# Side-chain replacements in a minibinder against a DUF1499 domain-containing protein

The site on this DUF1499 domain-containing protein posed a mixed chemical problem. Aromatic and aliphatic side chains lay among charged groups and loop backbone, so a binder had to cover greasy surface while supplying partners for the polar atoms it shielded from water.

Target sequence: MKKLILTICATLALTACSNGAYTMTDRTSQPCGNKPNCVSTQDERASFQLDPFKLTSNATLDQIEQVALELPGAKVADKKEHYLRVECTSRLFRFVDDLELKIVDGQLLVRSESRVGYSDLGVNRKRAEQLRSLLTEAGFIK

Starting minibinder, 78 residues: PSDDLLEFARYFYFLAREYPDPKEVIKEFKKILKKRKIILSPAVIEILEKDPFLKEDFKGYEKEFEEFLEEMRKKINQ

Predicted structure:
Amino acid sequence: MKKLILTICATLALTACSNGAYTMTDRTSQPCGNKPNCVSTQDERASFQLDPFKLTSNATLDQIEQVALELPGAKVADKKEHYLRVECTSRLFRFVDDLELKIVDGQLLVRSESRVGYSDLGVNRKRAEQLRSLLTEAGFIK
Amino acid sequence: PSDDLLEFARYFYFLAREYPDPKEVIKEFKKILKKRKIILSPAVIEILEKDPFLKEDFKGYEKEFEEFLEEMRKKINQ
């Protein structure tokens, strides 16, 4: 009885590793943690650093949102006057990465971090650079 | 490499953290690759081979890890 229940709980924990509901405050001005699964414009360490996103004067949060929703698996999870959190869910294994965006003084602060695992194998950096490319093509990045 | 193949590589690293035995990590990953009929690309194999965190996770099992990577390479050529 106890061994069967423990096995079932362990299996459920594995299947739920990327599905948890998250209450999350704005982390865009924070550096990453120590796991290689995060990038941020506000981190100075080379493996976590993102180059600045310098916005054009016509860029609005609503326009940035529409561009971010072109990212694979993207869904808006939280939106405030200058802040946006987008959950990016992977197609096969349902990994969730949180893409946080904030407009500050003509720049877009960007932080992208995985919820589970250790290494993201560069996925969060690839997503951030894809967002930069899309925003540039749309005329919102200098 | 394709986003799907990168996701399989990311899943391998997830298994490496969830299973304490590195040989079980390889075994379970092979099962999912077989079930989904996935052949890893050379680029993905190189990512796994060169990842410093996987090298640390497979310390003491370097031969098993290299045999696994070589097996994956051979499937590309089939």

All structures and binding outcomes here were computed, and none was checked by experiment. Each step changed the parent, meaning the best design so far. Replacements always refer to binder residues.

## Step 1: Arg10→Val

Arg10→Val was predicted to compromise binding severely, and the variant could not be placed reliably. From binder helix 1, arginine had formed a salt bridge with target Asp97, hydrogen-bonded to target Ser114 and lain against target Phe95 and Asp120. Valine probably lacked both the reach and the charge for this job. The parent stayed.

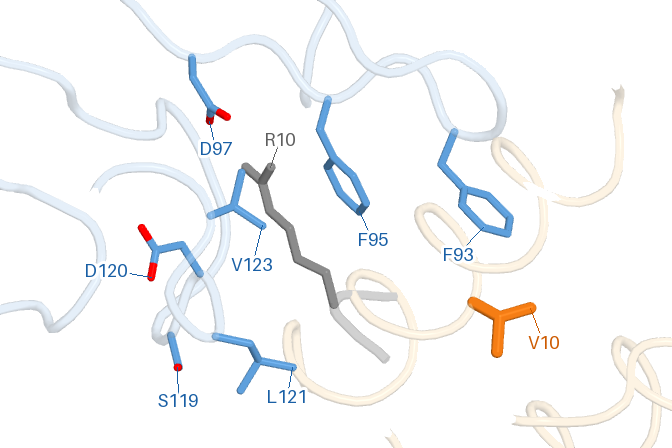
Arg10→Val laid onto the parent's pose near target Phe95, Asp97 and Asp120, with the old side chain gray, the new one orange and target residues blue. In every panel, a dashed line is a polar contact in that particular model; only those that persist from model to model count as bonds in the text.

## Step 2: Glu7→Val + Ala9→Met + Tyr13→Leu

After Glu7→Val + Ala9→Met + Tyr13→Leu, the modelled binder held on far more loosely, with no dependable pose. Binder Glu7 had hydrogen-bonded to target Ser90 and the backbone of target Arg91, Leu92 and Phe93, which valine's side chain cannot do. Binder Ala9 had grazed target Leu121, and Tyr13 had rested on target Ser119. This step could not apportion the blame, and all three were dropped.

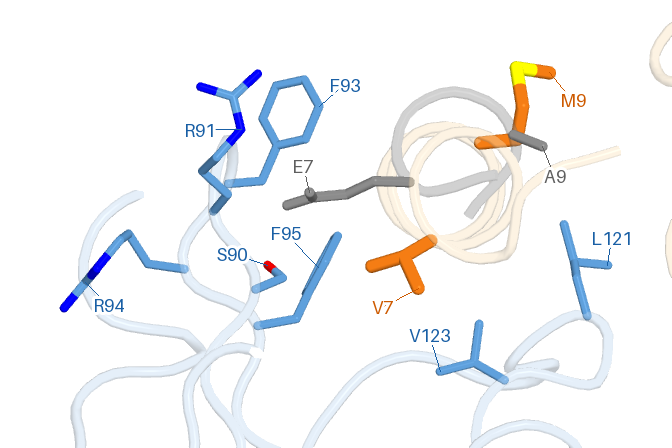
Glu7→Val + Ala9→Met laid onto the parent's pose near target Ser90, Phe93 and Leu121.

## Step 3: Phe8→Glu

The predicted effect of Phe8→Glu was unfavorable, and it was set aside. The ring had covered target Leu92 and Phe93. The new pose was uncertain, but a carboxylate would plausibly pay to shed water beside those nonpolar groups.

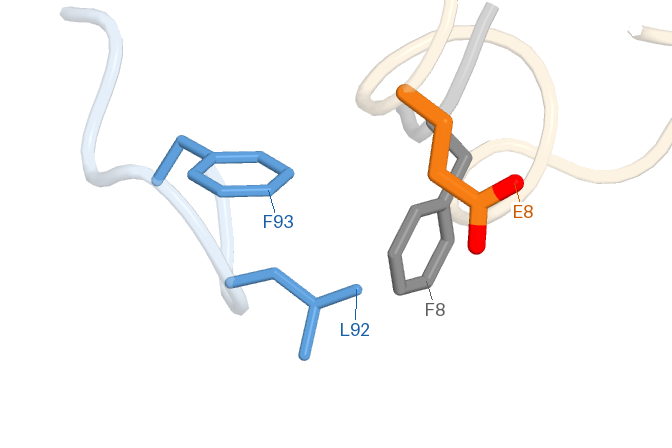
Phe8→Glu beside target Leu92 and Phe93.

## Step 4: Arg17→Met

Arg17→Met was expected to improve binding greatly. Arginine, late in helix 1, had leaned on target Tyr118; methionine kept that contact and added target Gly117, although binder Phe53 left target Pro36. A flexible, uncharged chain probably settled more easily against this loop. The variant became the parent.

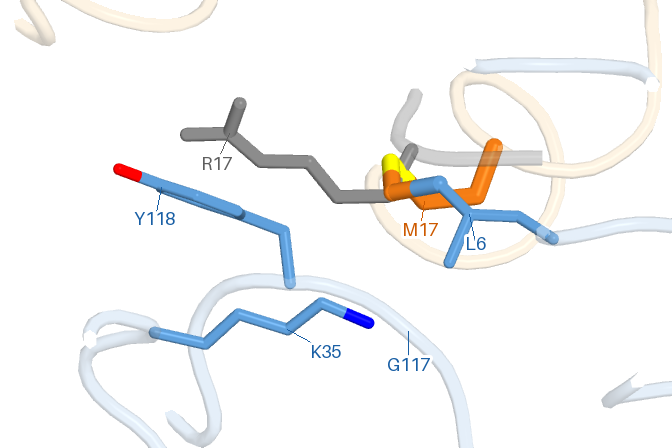
Arg17→Met beside target Gly117 and Tyr118.

## Step 5: Glu7→Asp

With Glu7→Asp, the computed hold was looser than the parent's. Aspartate kept the hydrogen bonds to target Ser90 and the backbone of target Leu92 and Phe93, but no longer packed against the serine. Being one methylene shorter may have spoiled the fit in this setting, and glutamate stayed.

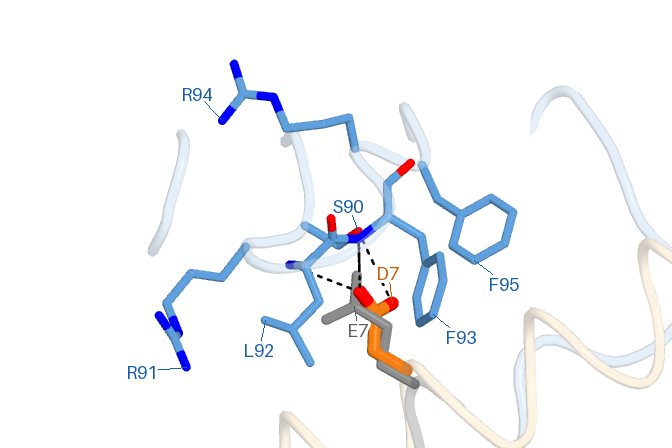
Glu7→Asp beside target residues Ser90 through Phe95.

## Step 6: Tyr13→Ile

Tyr13→Ile had a favorable predicted effect and was carried forward. Tyrosine had touched target Tyr118, Ser119 and Leu121, and isoleucine kept the latter two. Elsewhere, binder Arg36 reached target Phe93 and binder Ile47 reached target Leu121, suggesting that the smaller side chain let other helices approach.

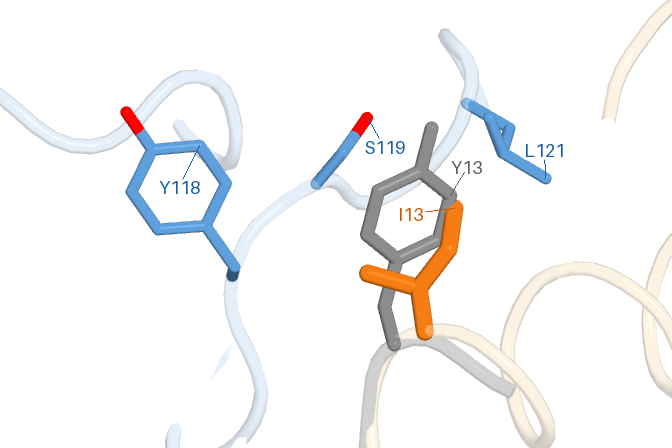
Tyr13→Ile beside target Tyr118, Ser119 and Leu121.

## Step 7: Phe8→Ile

Phe8→Ile left predicted binding about unchanged and was not kept. Isoleucine retained target Leu92 but lost target Phe93. Binder Glu7 and Arg36 gained hydrogen bonds to the target backbone at Arg91 and Leu92 respectively, perhaps compensating, while binder Leu6 moved from target Leu121 to Val123.

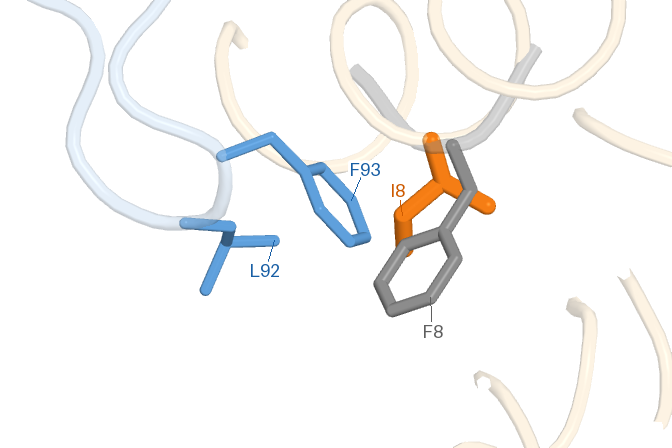
Phe8→Ile beside target Leu92 and Phe93.

## Step 8: Glu7→Asp

After Glu7→Asp, now on the parent carrying Ile13, the modelled binder held on far more loosely. The hydrogen bonds survived, but packing against target Ser90 and Leu92 did not. Binder Ile13 also lost target Ser119, while binder Arg10 gained target Leu121. Matching the charge apparently did not preserve the fit, and the parent stayed.

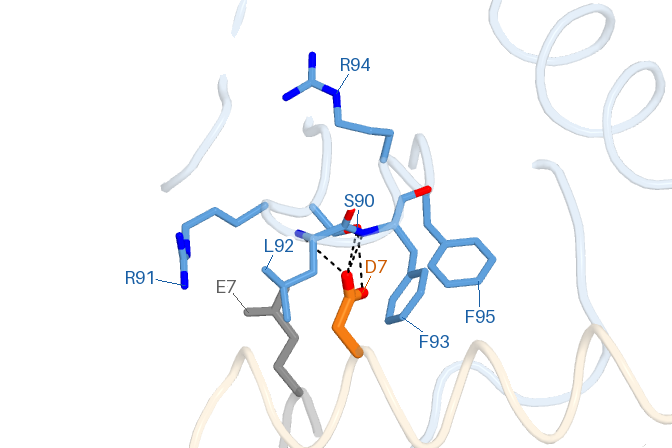
Glu7→Asp near target Ser90, Leu92 and Phe93.

## Step 9: Arg10→Lys + Ile13→Glu + Pro20→Trp

The computed effect of Arg10→Lys + Ile13→Glu + Pro20→Trp was strongly unfavorable, and the pose shifted. Lysine kept the bonds to target Asp97 and Ser114 but lost target Asp120. Glutamate hydrogen-bonded to the backbone of target Ser119, yet both it and binder Leu6 lost target Leu121. Proline had touched target Lys3, whereas tryptophan only brushed target Lys2. Uncovering the target leucine may have mattered, but no replacement was isolated, and none was kept.

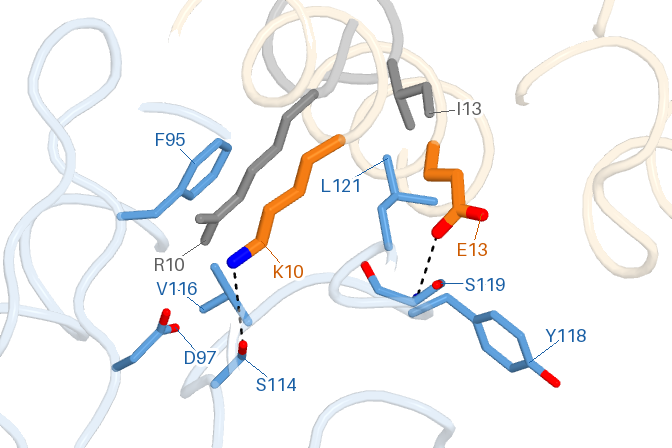
Arg10→Lys + Ile13→Glu near target Asp97, Ser114, Ser119 and Leu121.

## Step 10: Glu7→Asn

Glu7→Asn was predicted to weaken binding greatly and was dropped. Short and neutral, asparagine merely skimmed target Ser90, Phe93 and Phe95, without glutamate's hydrogen bonds. Binder Asp4, Leu6 and Ile13 also lost contacts, suggesting that the carboxylate had helped seat the whole helix.

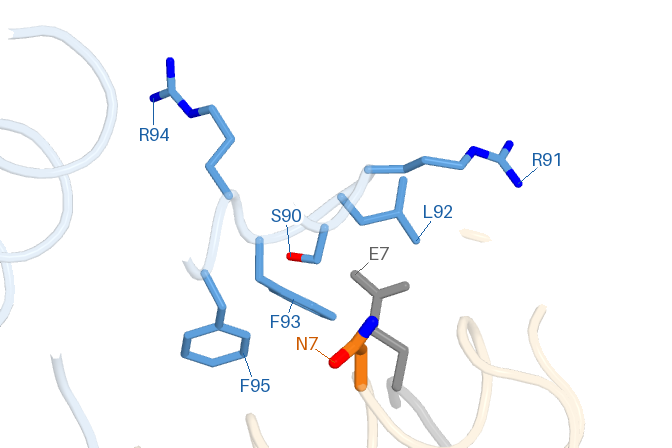
Glu7→Asn near target Ser90, Phe93 and Phe95.

## Step 11: Glu18→Lys

After Glu18→Lys, the modelled binder held on about as tightly as the parent, which stayed. Glutamate had scarcely reached target Leu6, and lysine found no lasting partner, so the charge reversal probably had little to disturb.

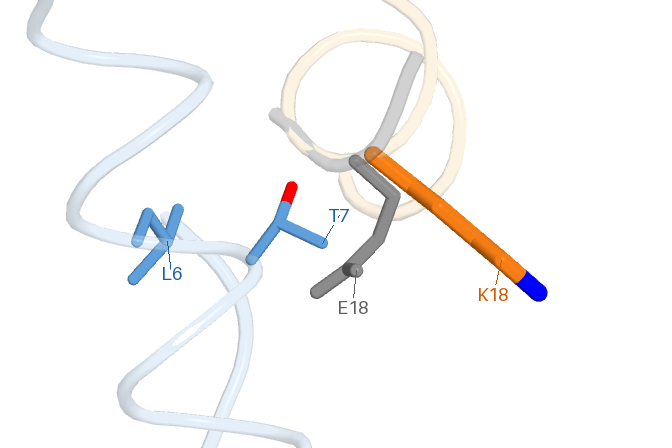
Glu18→Lys near target Leu6 and Thr7.

## Step 12: Glu7→Val

Glu7→Val alone had a strongly unfavorable predicted effect, gave no trustworthy pose and was discarded. Valine offered no side-chain acceptor for target Ser90 or the neighboring backbone. This replacement could therefore have been enough to explain step 2.

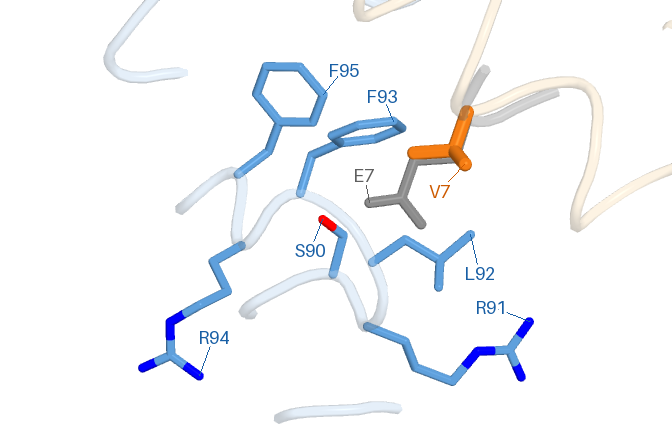
Glu7→Val beside target residues Ser90 through Phe95.

## Step 13: Asp21→Glu

Asp21→Glu was expected to leave binding essentially untouched. In this binder loop, aspartate had only grazed target Lys3, and glutamate kept the charge without making a steady contact. The parent stayed.

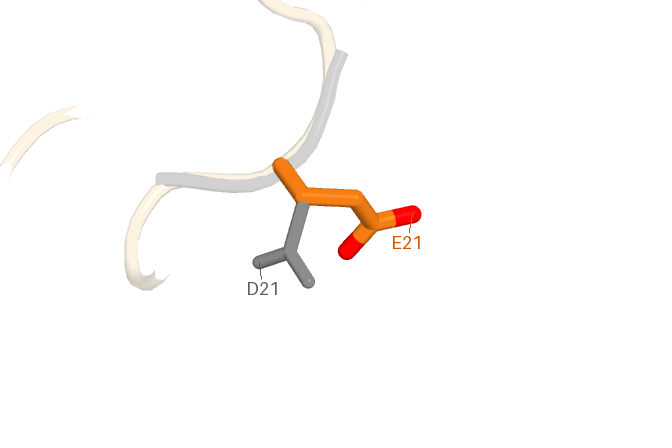
Asp21→Glu, with the parent laid onto the new pose and no target residue close enough to draw.

## Step 14: Leu6→Val

With Leu6→Val, the computed hold roughly matched the parent's. Both side chains rested on target Leu121, so a smaller aliphatic group seemed sufficient. Leucine was retained.

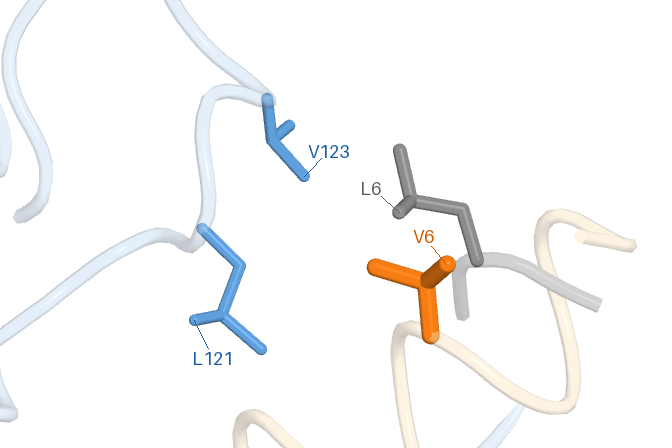
Leu6→Val beside target Leu121 and Val123.

## Step 15: Leu5→Asp + Glu7→Asp + Phe8→Ile

The predicted effect of Leu5→Asp + Glu7→Asp + Phe8→Ile was favorable, and all three entered the parent. Binder Asp7 kept glutamate's hydrogen bonds and its packing against target Ser90, lost target Phe95, and added a bond to the backbone of target Arg91. Binder Ile8 covered target Leu92 and Phe93, as phenylalanine had. Binder Arg36 bonded to the backbone of target Leu92, and binder Arg10 gained target Leu121.

On this same parent, Glu7→Asp alone had been strongly unfavorable and Phe8→Ile neutral. Perhaps a smaller neighbor let the shorter acid approach the loop. However, Leu5→Asp was never tried alone, and with no steady target contact before or after, its role remained unexplained.

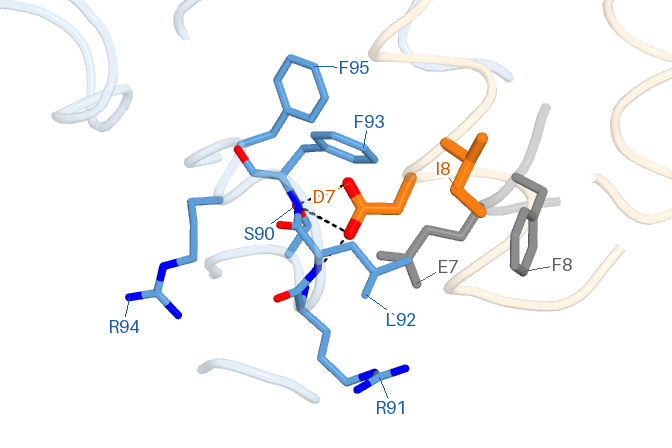
Glu7→Asp + Phe8→Ile beside target Ser90, Arg91, Leu92 and Phe93.

## Step 16: Phe14→Ile

Phe14→Ile was predicted to compromise binding. Isoleucine kept target Phe95 but traded target Val116 for Gly117, and binder Asp7 stopped packing against target Ser90. The broad ring probably filled this space better, and it stayed.

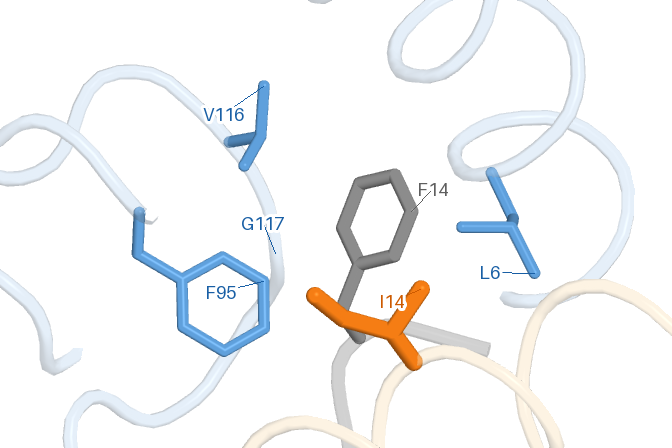
Phe14→Ile beside target Phe95, Val116 and Gly117.

## Step 17: Asp7→Pro

After Asp7→Pro, the modelled binder held on far more loosely. Proline touched target Ser90 and Arg91 but made none of aspartate's hydrogen bonds, and binder Asp3 lost its salt bridge to target Lys126. Proline may also have strained the helix. It was not kept.

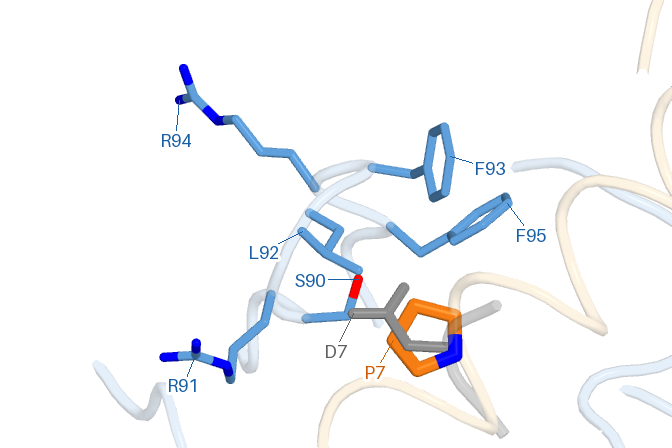
Asp7→Pro beside target residues Ser90 through Phe95.

## Step 18: Met17→Glu + Glu18→Val + Asp57→Lys

Met17→Glu + Glu18→Val + Asp57→Lys had an unfavorable computed effect and was dropped. Binder Glu17 kept methionine's contacts, adding a salt bridge to target Lys35 and a hydrogen bond to the backbone of target Tyr118. Binder positions 18 and 57 had no steady target partners before or after. Meanwhile, binder Asp7 lost its packing against target Ser90 and its bonds to the backbone of target Arg91 and Phe93. Those losses may have outweighed the gains, though no single replacement could be blamed.

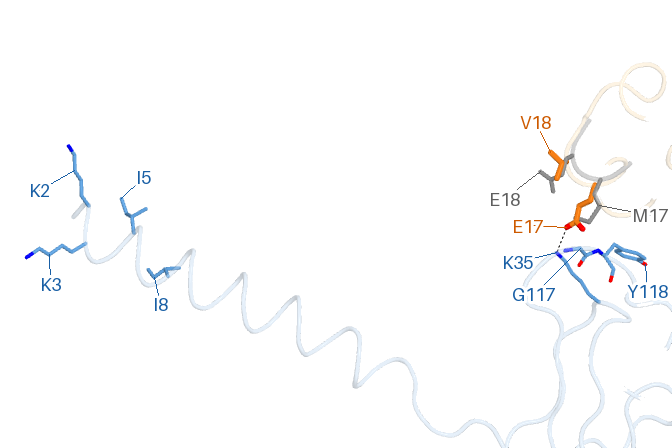
Met17→Glu + Glu18→Val near target Lys35, Gly117 and Tyr118.

## Step 19: Pro20→Gly

Pro20→Gly left expected binding about the same, and the parent stayed. Neither residue engaged the target consistently from this loop, which probably explained the tolerance.

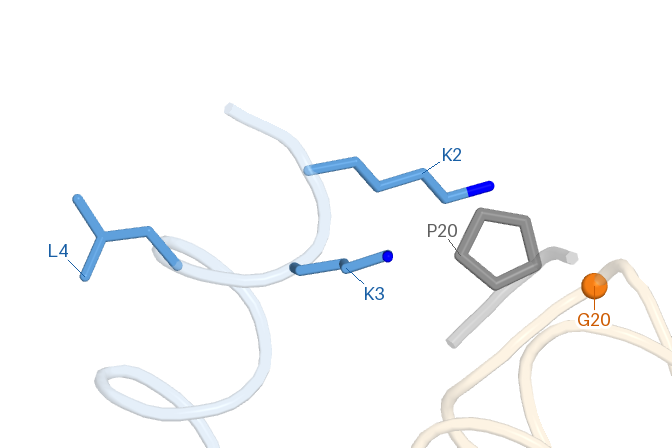
Pro20→Gly near target Lys2, Lys3 and Leu4.

## The best design and what the predictions favored

The best design came from step 15, with predicted binding far better than the start's. It carried Leu5→Asp + Glu7→Asp + Phe8→Ile + Tyr13→Ile + Arg17→Met.

Final sequence: PSDDDLDIARYFIFLAMEYPDPKEVIKEFKKILKKRKIILSPAVIEILEKDPFLKEDFKGYEKEFEEFLEEMRKKINQ

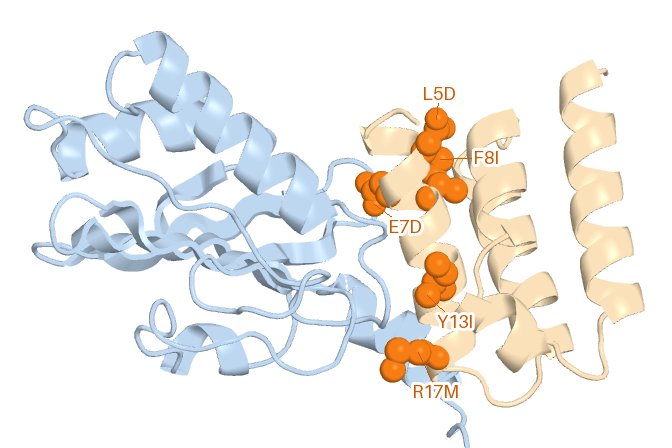
The final complex, with the target pale blue, the binder pale orange and side chains that differ from the start as orange spheres.

The predictions favored an interface carried by binder helix 1, with two charged anchors. Position 7 needed a carboxylate facing target Ser90 and the adjoining backbone: glutamate, or aspartate when accompanied by binder Asp5 and Ile8. Position 10 did best with arginine facing target Asp97 and Ser114.

Around these anchors, the predictions favored nonpolar side chains: phenylalanine or isoleucine at position 8 for target Leu92 and Phe93, isoleucine at 13 for target Leu121, phenylalanine at 14 for target Phe95 and Val116, and methionine at 17 for target Gly117 and Tyr118. Binder positions 6, 18, 20 and 21 tolerated the single replacements tried. The choices to avoid were valine, asparagine or proline at 7, glutamate at 8, valine at 10 and isoleucine at 14, along with glutamate at 13 or 17, on the weaker evidence of combined replacements.